# Exploring a minibinder for the antitoxin HipB

The starting design is an 89-residue minibinder whose three helices sit against a mostly helical face of the antitoxin HipB from Eubacteriales. Every structure and effect described here comes from computer prediction, not measurement.

Target sequence: MFSKKERVTINNKIKYYRNKKQLTQKELADRIGISERRLIEIEKNGQDPKLSNAFKIAYSLNVTVEELFRPPRKNSSETGQ

Starting binder: DEEDDDDIDEDDLNPEARAFAKSILRLSKDLRTIKEYRKGIRLMRRAIRSLRWYLKITKSKKKRRKARNMIAGYKYAIKQYKKKIKKLQ

The predicted pose of the binder on its target:
């Protein structure tokens, strides 16, 4: 019987701030020096970014890391873990 | 807000810190005004504060080294932004 480990996702406001600067996912990824696929994994799938990438994304979007990766509100059904 | 960040020289950066500094400075290619550079400095100082708190709570030797290299890279980038501001004044 195969046991499935629970996924951990990280909420972020990358799409919100990226759209404010009118940047595509590819353009932002190119700016910070990662692949478009890696940025999509972080932005849409909530993949945990490397420390340096988290800070580079926040800087490129003109916000703090804290604002970009603010913890989800308590009422989220998935954060109860 | 912080101590004098101008003491960081490029020759004092290890390769990882230098690479990080270069990546941050590449992100500044679009900056044109003193106001934009000042905001960049404020954001980098906030990032340094966040990394200092991260250093206090992180047990991993590898992650601590990464955070220290990022701090050094940010300090160097702040120095470059201050030079840009001075040139624009």
């Amino acid at each position: 019987m195969f046991s499935k480990k629970e996924r951990v996702t990280i909420n972020n406001k990358i799409k919100y701030y990226r759209n404010k600067k009118q940047l595509t996912q590819k353009e932002l990824a190119d700016r910070i020096g990662i692949s478009e696929r890696r940025l999509i994994e972080i932005e849409k799938n909530g993949q945990d970014p490397k420390l340096s990438n988290a800070f580079k994304i926040a800087y490129s979007l003109n916000v703090t890391v804290e604002e970009l990766f603010r913890p989800p509100r308590k009422n989220s059904s998935e954060t109860g873990q | 807000d912080e101590e004098d960040d101008d003491d960081i020289d490029e020759d004092d950066l290890n390769p990882e810190a230098r690479a990080f500094a270069k990546s941050i400075l590449r992100l500044s290619k679009d900056l044109r005004t003193i106001k934009e550079y000042r905001k960049g400095i404020r954001l980098m100082r906030r990032a340094i504060r966040s990394l200092r708190w991260y250093l206090k709570i992180t047990k991993s030797k590898k992650k601590r080294r990464k955070a220290r290299n990022m701090i050094a890279g940010y300090k160097y980038a702040i120095k470059q932004y201050k030079k840009k501001i001075k040139k624009l004044q």

The binder's first helix reaches target K56 through F20 and L27. Its second runs past target L51, F55, Y59 and N62 to T64, with S50 hydrogen bonding to target E66. Its third adds M70 and Y74 against target F55.

Each round mutates the running best, initially this design. Residues belong to the binder unless marked as the target's.

## Round 1

The mutations are D to E at position 30, a loop site with no steady target contact, and A to K at 67, which grazes target L51. Is this variant a stronger predicted binder?

Result: No, it is predicted to be far weaker, with no reliable placement on the target. A long, charged lysine may fit poorly beside target L51, though either mutation could be responsible.

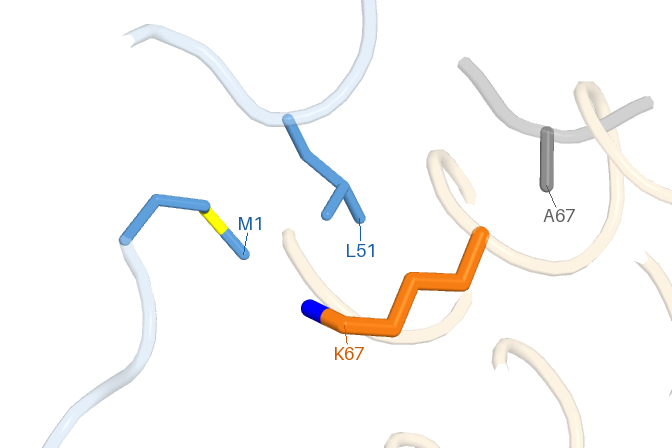
A to K at 67 near target M1 and L51, with the old side chain gray, the new one orange and target residues blue. In every panel, a dashed line is a polar contact in that particular model; the text goes by what most predictions agree on, which may be fewer bonds.

## Round 2

This round changes L to I at position 31, R to A at 46, L to A at 51 and Y to G at 74. The old residues respectively brush target Y59, meet target T64, cover target L51 and F55, and lean on target F55. Is this variant expected to bind less well than the running best?

Result: Yes, predicted binding is much weaker, and no convincing complex forms. Three contacting side chains shrink at once, probably stripping away too much packing.

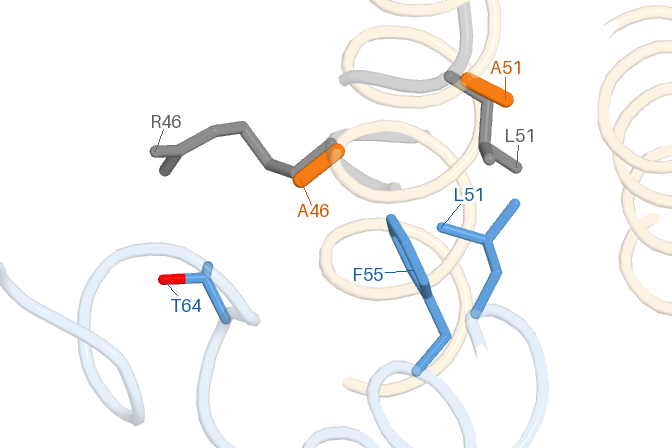
R to A at 46 and L to A at 51, overlaid on the earlier pose with target L51, F55 and T64.

## Round 3

Here F goes to M at position 20 and L to G at 43. F20 rests on target S52 and K56, and L43 on target Y59, N62 and V63. Keep or toss?

Result: Toss; predicted binding falls sharply, leaving no dependable pose. Glycine removes a side chain and tends to loosen helices, although the lost ring at 20 may also matter.

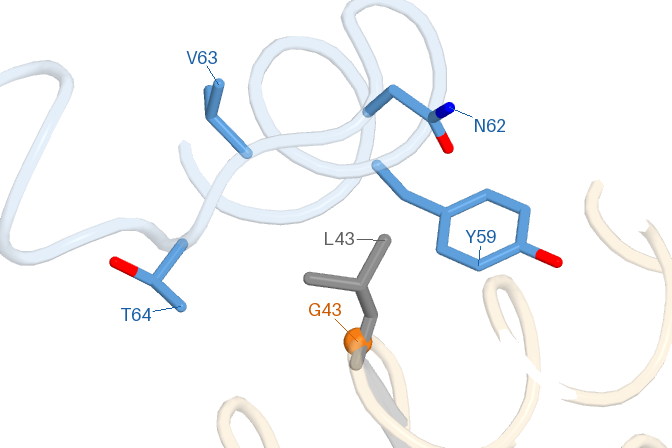
L to G at 43, overlaid on the earlier pose with target Y59, N62, V63 and T64.

## Round 4

W becomes R at position 53 in helix 2, and K becomes M at 63 in helix 3. Neither old residue touches the target steadily. Would dropping this variant mean missing a better predicted binder?

Result: Yes; it is predicted to bind better and becomes the running best. R53 forms a salt bridge with target E66, and M63 settles against target L51. Opposite charges pair up and nonpolar surfaces meet, so either mutation could supply the gain.

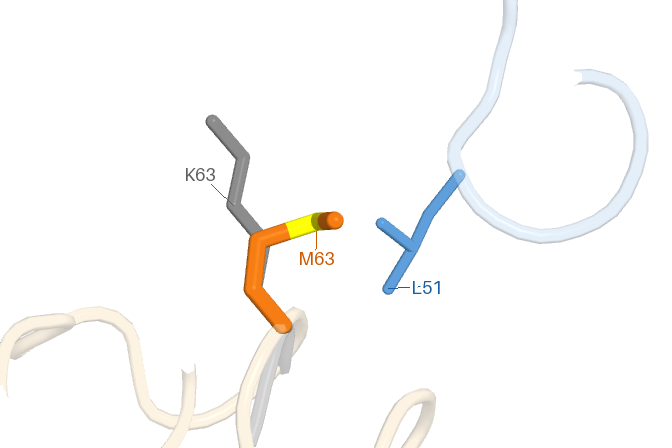
K to M at 63 beside target L51.

## Round 5

The mutations are I to V at position 8, a loop residue without steady contact, and M to E at 63, which lies against target L51. Does predicted binding strengthen?

Result: No, it stays about the same, and the running best stands. V8 makes no steady contact either, and E63 only skims target L51. The methionine's packing appears dispensable.

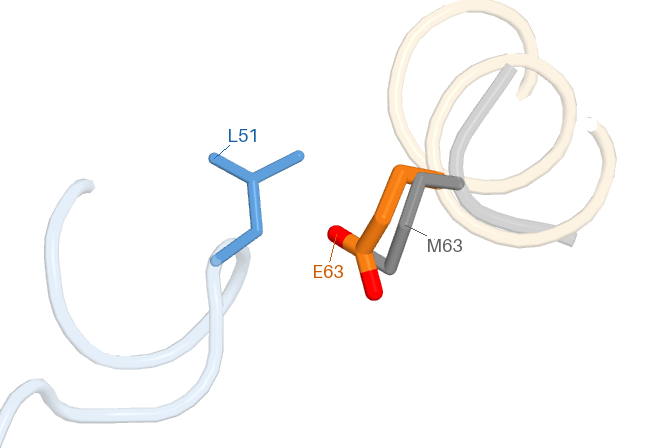
M to E at 63 beside target L51.

## Round 6

M changes to F at position 44, which contacts target Y59, and M to V at 70, which spans target L51, S52 and F55. Should we expect this variant to bind less well?

Result: Yes, far less well in the prediction, which finds no trustworthy pose. Flexible methionines may fit these sites in ways that a rigid ring or a short, branched valine cannot.

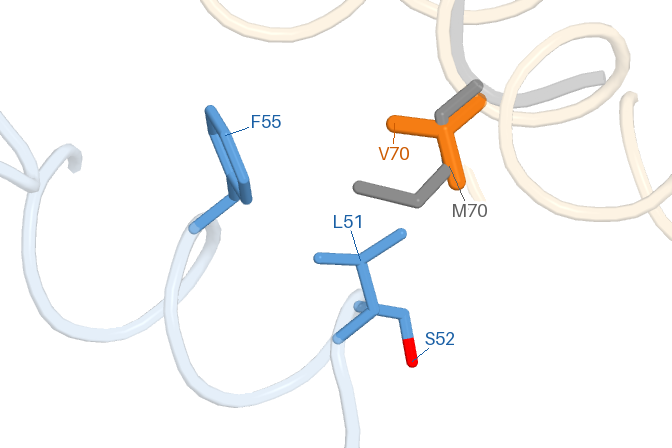
M to V at 70, overlaid on the earlier pose with target L51, S52 and F55.

## Round 7

Next come F to D at position 20, against target S52 and K56, and L to P at 43, against target Y59, N62 and V63. For predicted binding, is this a keep or a toss?

Result: Toss; modelled binding is much worse, without a credible complex. Proline can disrupt helix 2, and aspartate gives up the ring's broad surface. As in round 3, the two positions change together, so their effects cannot be separated.

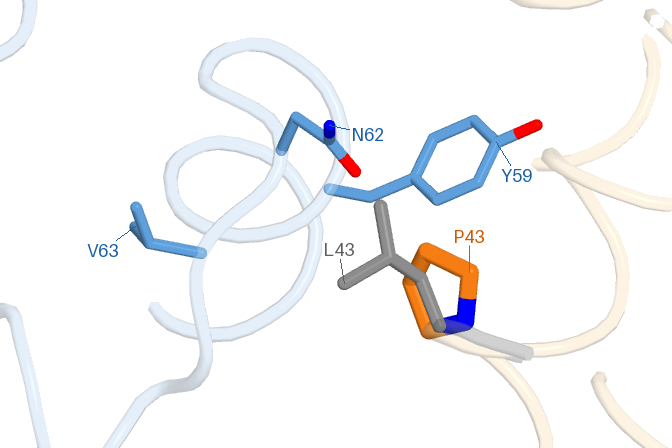
L to P at 43 with target Y59, N62 and V63.

## Round 8

This variant has M to R at position 44, L to E at 51, R to F at 53 and Y to E at 74. M44 touches target Y59, L51 covers target L51 and F55, R53 pairs with target E66, and Y74 meets target F55. Would skipping it cost us a better predicted binder?

Result: No; predicted binding declines steeply and the placement is unreliable. Three new charges at hydrophobic contacts are the likely trouble, since burying a charge means removing its surrounding water.

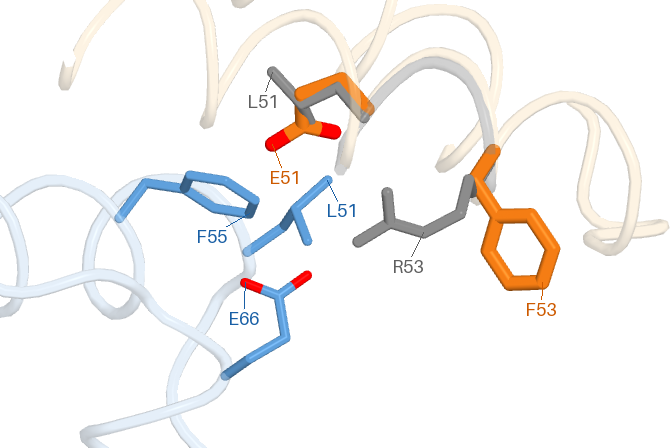
L to E at 51 and R to F at 53, overlaid on the earlier pose with target L51, F55 and E66.

## Round 9

A becomes S at position 47, against target F55, and Y becomes F at 81, which packs and hydrogen bonds with target Y59. Is the variant modelled as a stronger binder?

Result: Yes, it is predicted to be stronger, and both mutations carry forward. S47 still meets target F55, while F81 only brushes target Y59. That tyrosine now hydrogen bonds with S28, and L43 gains contact with target T64. A small resettling of the interface may explain the gain.

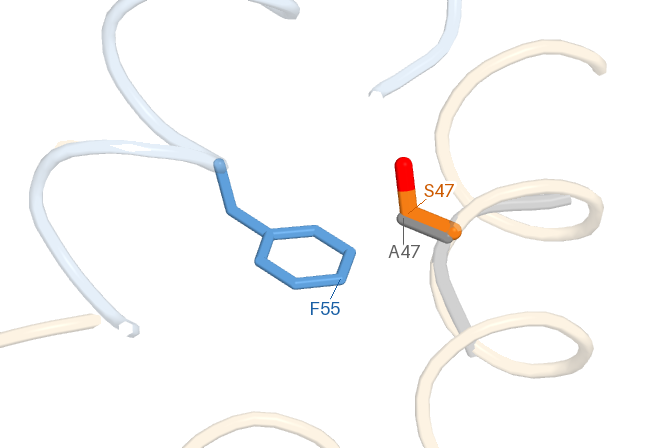
A to S at 47 beside target F55.

## Round 10

The mutations are I to L at position 24, L to A at 31, and L to F at both 43 and 51. I24 rests on target Y59 and L31 grazes it. L43 contacts target Y59, N62 and T64, and L51 contacts target L51 and F55. Is this variant predicted to bind less well?

Result: Yes, a large loss is predicted, with no clear docking position. Every replacement is nonpolar, which suggests shape matters too: two added rings may crowd the interface.

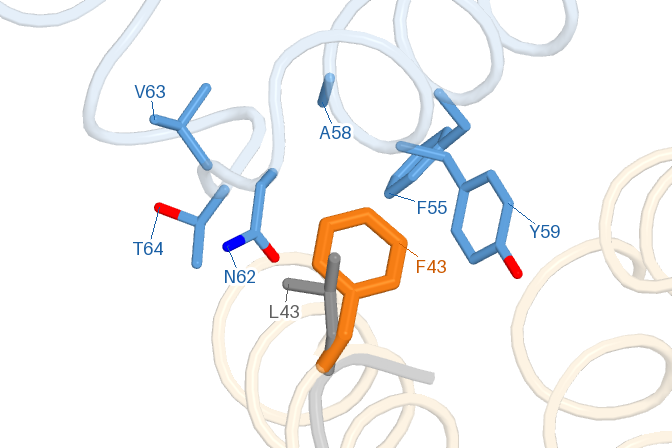
L to F at 43 among target F55, A58, Y59, N62, V63 and T64.

## Round 11

I goes to V at position 24, against target Y59, and Y to T at 54, against target L51. Keep or toss?

Result: Toss; computed binding is far worse. V24 still reaches target Y59, but T54 loses steady contact. The salt bridge from R53 to target E66 disappears as R46 forms one with target E67. Threonine is probably too short to cover target L51, though the valine may contribute.

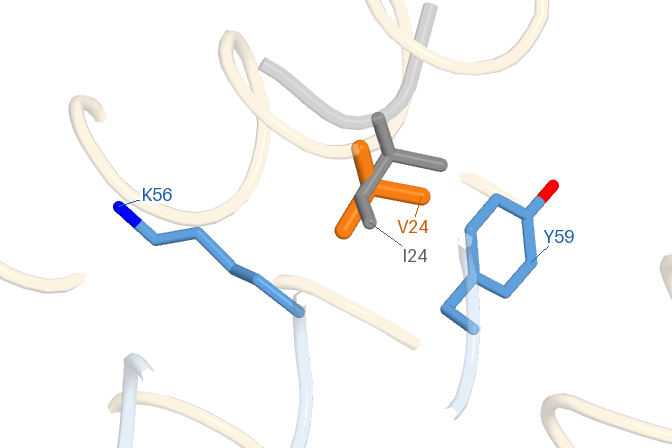
I to V at 24 with target K56 and Y59.

## Round 12

I to V at position 24 returns, now with L to F at 27. I24 meets target Y59, while L27 spans target R31, I32, K56, Y59 and S60. Would leaving this variant out mean missing a better predicted binder?

Result: No; predicted binding declines. The binder adopts a different pose, with V24 on target F55 and F27 on target F55, K56 and Y59. The ring may not fit leucine's niche, but valine is common to this loss and the previous one.

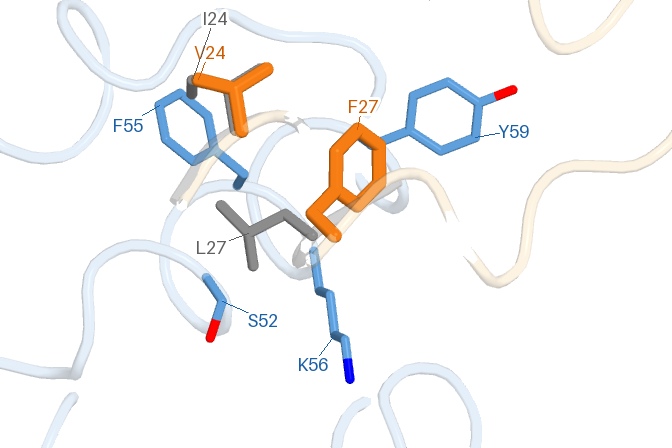
L to F at 27 and I to V at 24, with the old binder overlaid on the new pose near target S52, F55, K56 and Y59.

## Round 13

This round changes D to Y at position 30, L to F at 31, L to I at 43 and K to E at 66. D30 skims target R31, L31 skims target Y59, L43 contacts target Y59, N62 and T64, and K66 has no steady partner. Is this expected to be a stronger binder?

Result: No, it is predicted to be weaker. F31 and F81 pack against target Y59, and E66 touches target L51 and hydrogen bonds to the backbone of target S52. However, Y30 has no steady contact and I43 retains only target N62. Lost packing at 43 may outweigh the additions.

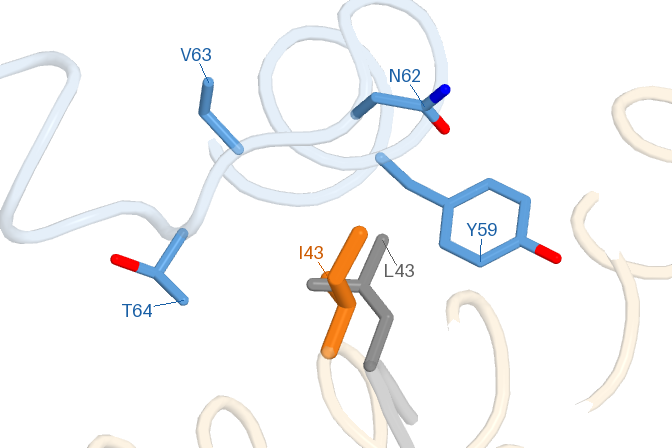
L to I at 43 with target Y59, N62, V63 and T64.

## Round 14

The mutations are S to Y at position 23, S to W at 28, G to W at 40 and Y to W at 54. S23 touches target K56, S28 hydrogen bonds to target Y59, G40 grazes that same tyrosine, and Y54 meets target L51. Should we expect a loss of binding?

Result: Yes, a large one is expected, and no reliable pose emerges. Bulky rings at three formerly small positions probably hold the surfaces apart.

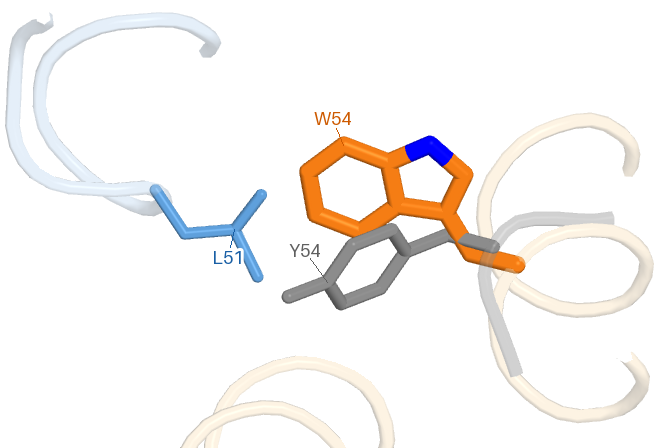
Y to W at 54, overlaid on the earlier pose with target L51.

## Round 15

R becomes V at position 46, against target T64, and K becomes F at 66, which lacks steady contact. Is this one to keep or toss?

Result: Toss; predicted binding drops greatly, with no convincing placement. Valine may lack the reach and polarity that suit position 46, but the old contacts do little to explain so large a loss.

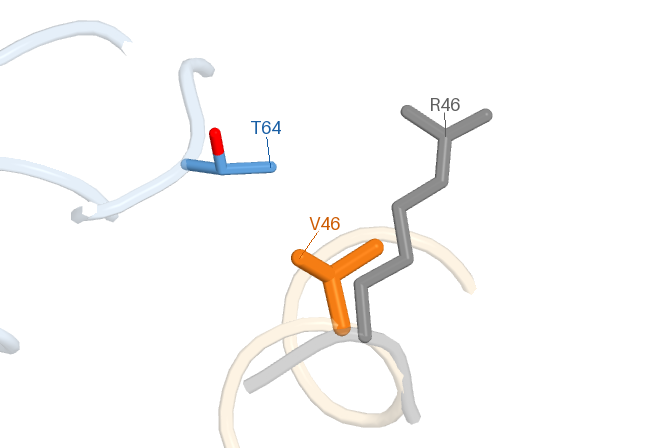
R to V at 46, overlaid on the earlier pose with target T64.

## Round 16

Here S goes to A at position 47, R to E at 53, Y to F at 74 and F to H at 81. S47 and Y74 contact target F55, R53 pairs with target E66, and F81 brushes target Y59. Would passing over this variant forfeit a better predicted binder?

Result: No; predicted binding is about the same, so the running best stays. A47 and F74 both still meet target F55, while E53 has no steady contact. H81 hydrogen bonds to target Y59, which loses its contacts with S28 and L43, and K39 packs against target N62. The salt bridge seems nonessential, though gains may offset losses.

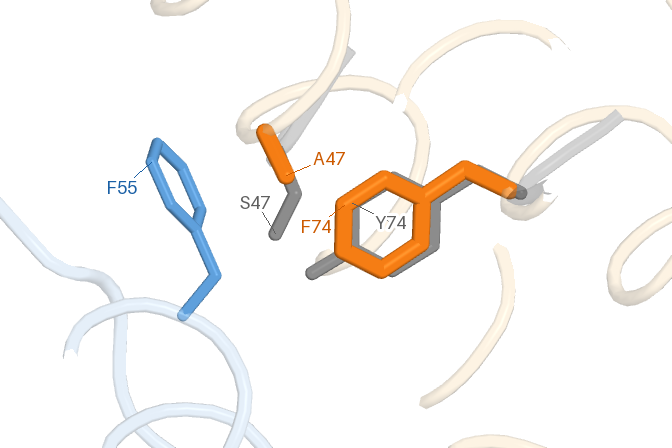
S to A at 47 and Y to F at 74 around target F55.

## Round 17

The mutations are D to E at position 5, K to Q at 39, R to H at 46 and K to S at 59. D5 and K59 are loop residues without steady contacts, K39 grazes target N62, and R46 meets target T64. Is this variant computed to be a stronger binder?

Result: Yes, it is predicted to be stronger, and all four mutations are kept. H46 retains target T64 and adds a hydrogen bond to target E66, while the other three sites keep their faint or absent contacts. Histidine's ability to both pack and hydrogen bond is a plausible explanation, though it is not tested alone.

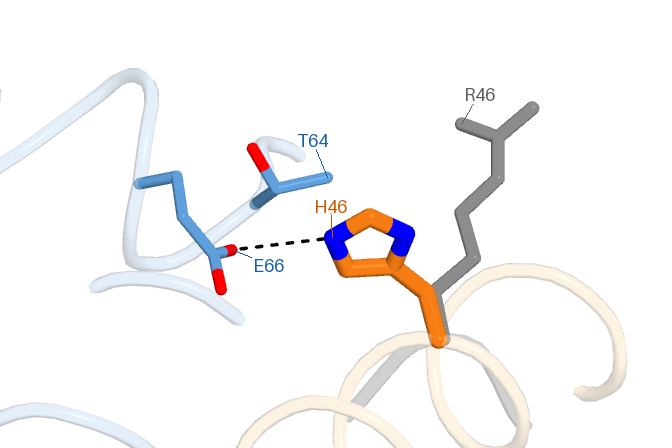
R to H at 46 with target T64 and E66.

## What this target wants

The best design overall combines the mutations from rounds 4, 9 and 17. It has a confidently modelled interface and is predicted to bind far better than the start.

Final binder: DEEDEDDIDEDDLNPEARAFAKSILRLSKDLRTIKEYRQGIRLMRHSIRSLRRYLKITSSKKMRRKARNMIAGYKYAIKQFKKKIKKLQ

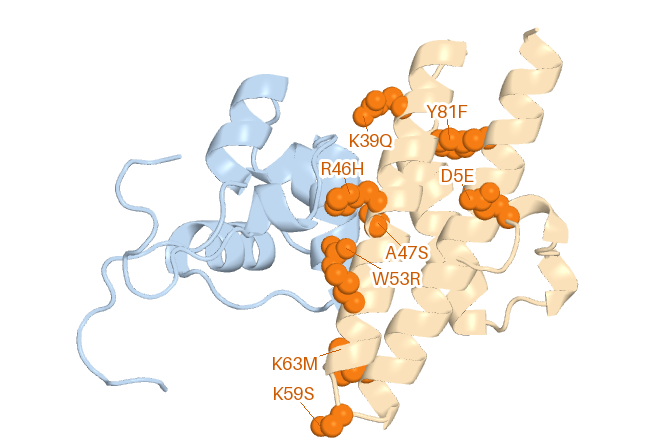
The final complex, with the target pale blue, the binder pale orange and side chains that differ from the start as orange spheres.

The predictions favor close, largely hydrophobic packing over target L51, F55 and Y59. L51, Y54 and M70 cover the target L51 end, and target F55 also takes a small residue at 47 and an aromatic ring at 74. I24, L27, L43 and M44 surround target Y59, with small, polar S28 supplying a hydrogen bond, while F20 lies on target S52 and K56. Every variant replacing L43 fares worse, though always alongside other mutations.

Near target T64 and E66, the predictions favor polar partners: H46, S50 and R53. Positions 53, 63 and 81 appear relatively forgiving.

They disfavor charges in the hydrophobic center, glycine or proline in the contacting helices, shortening the main packing residues, and large rings where small side chains sit close to the target.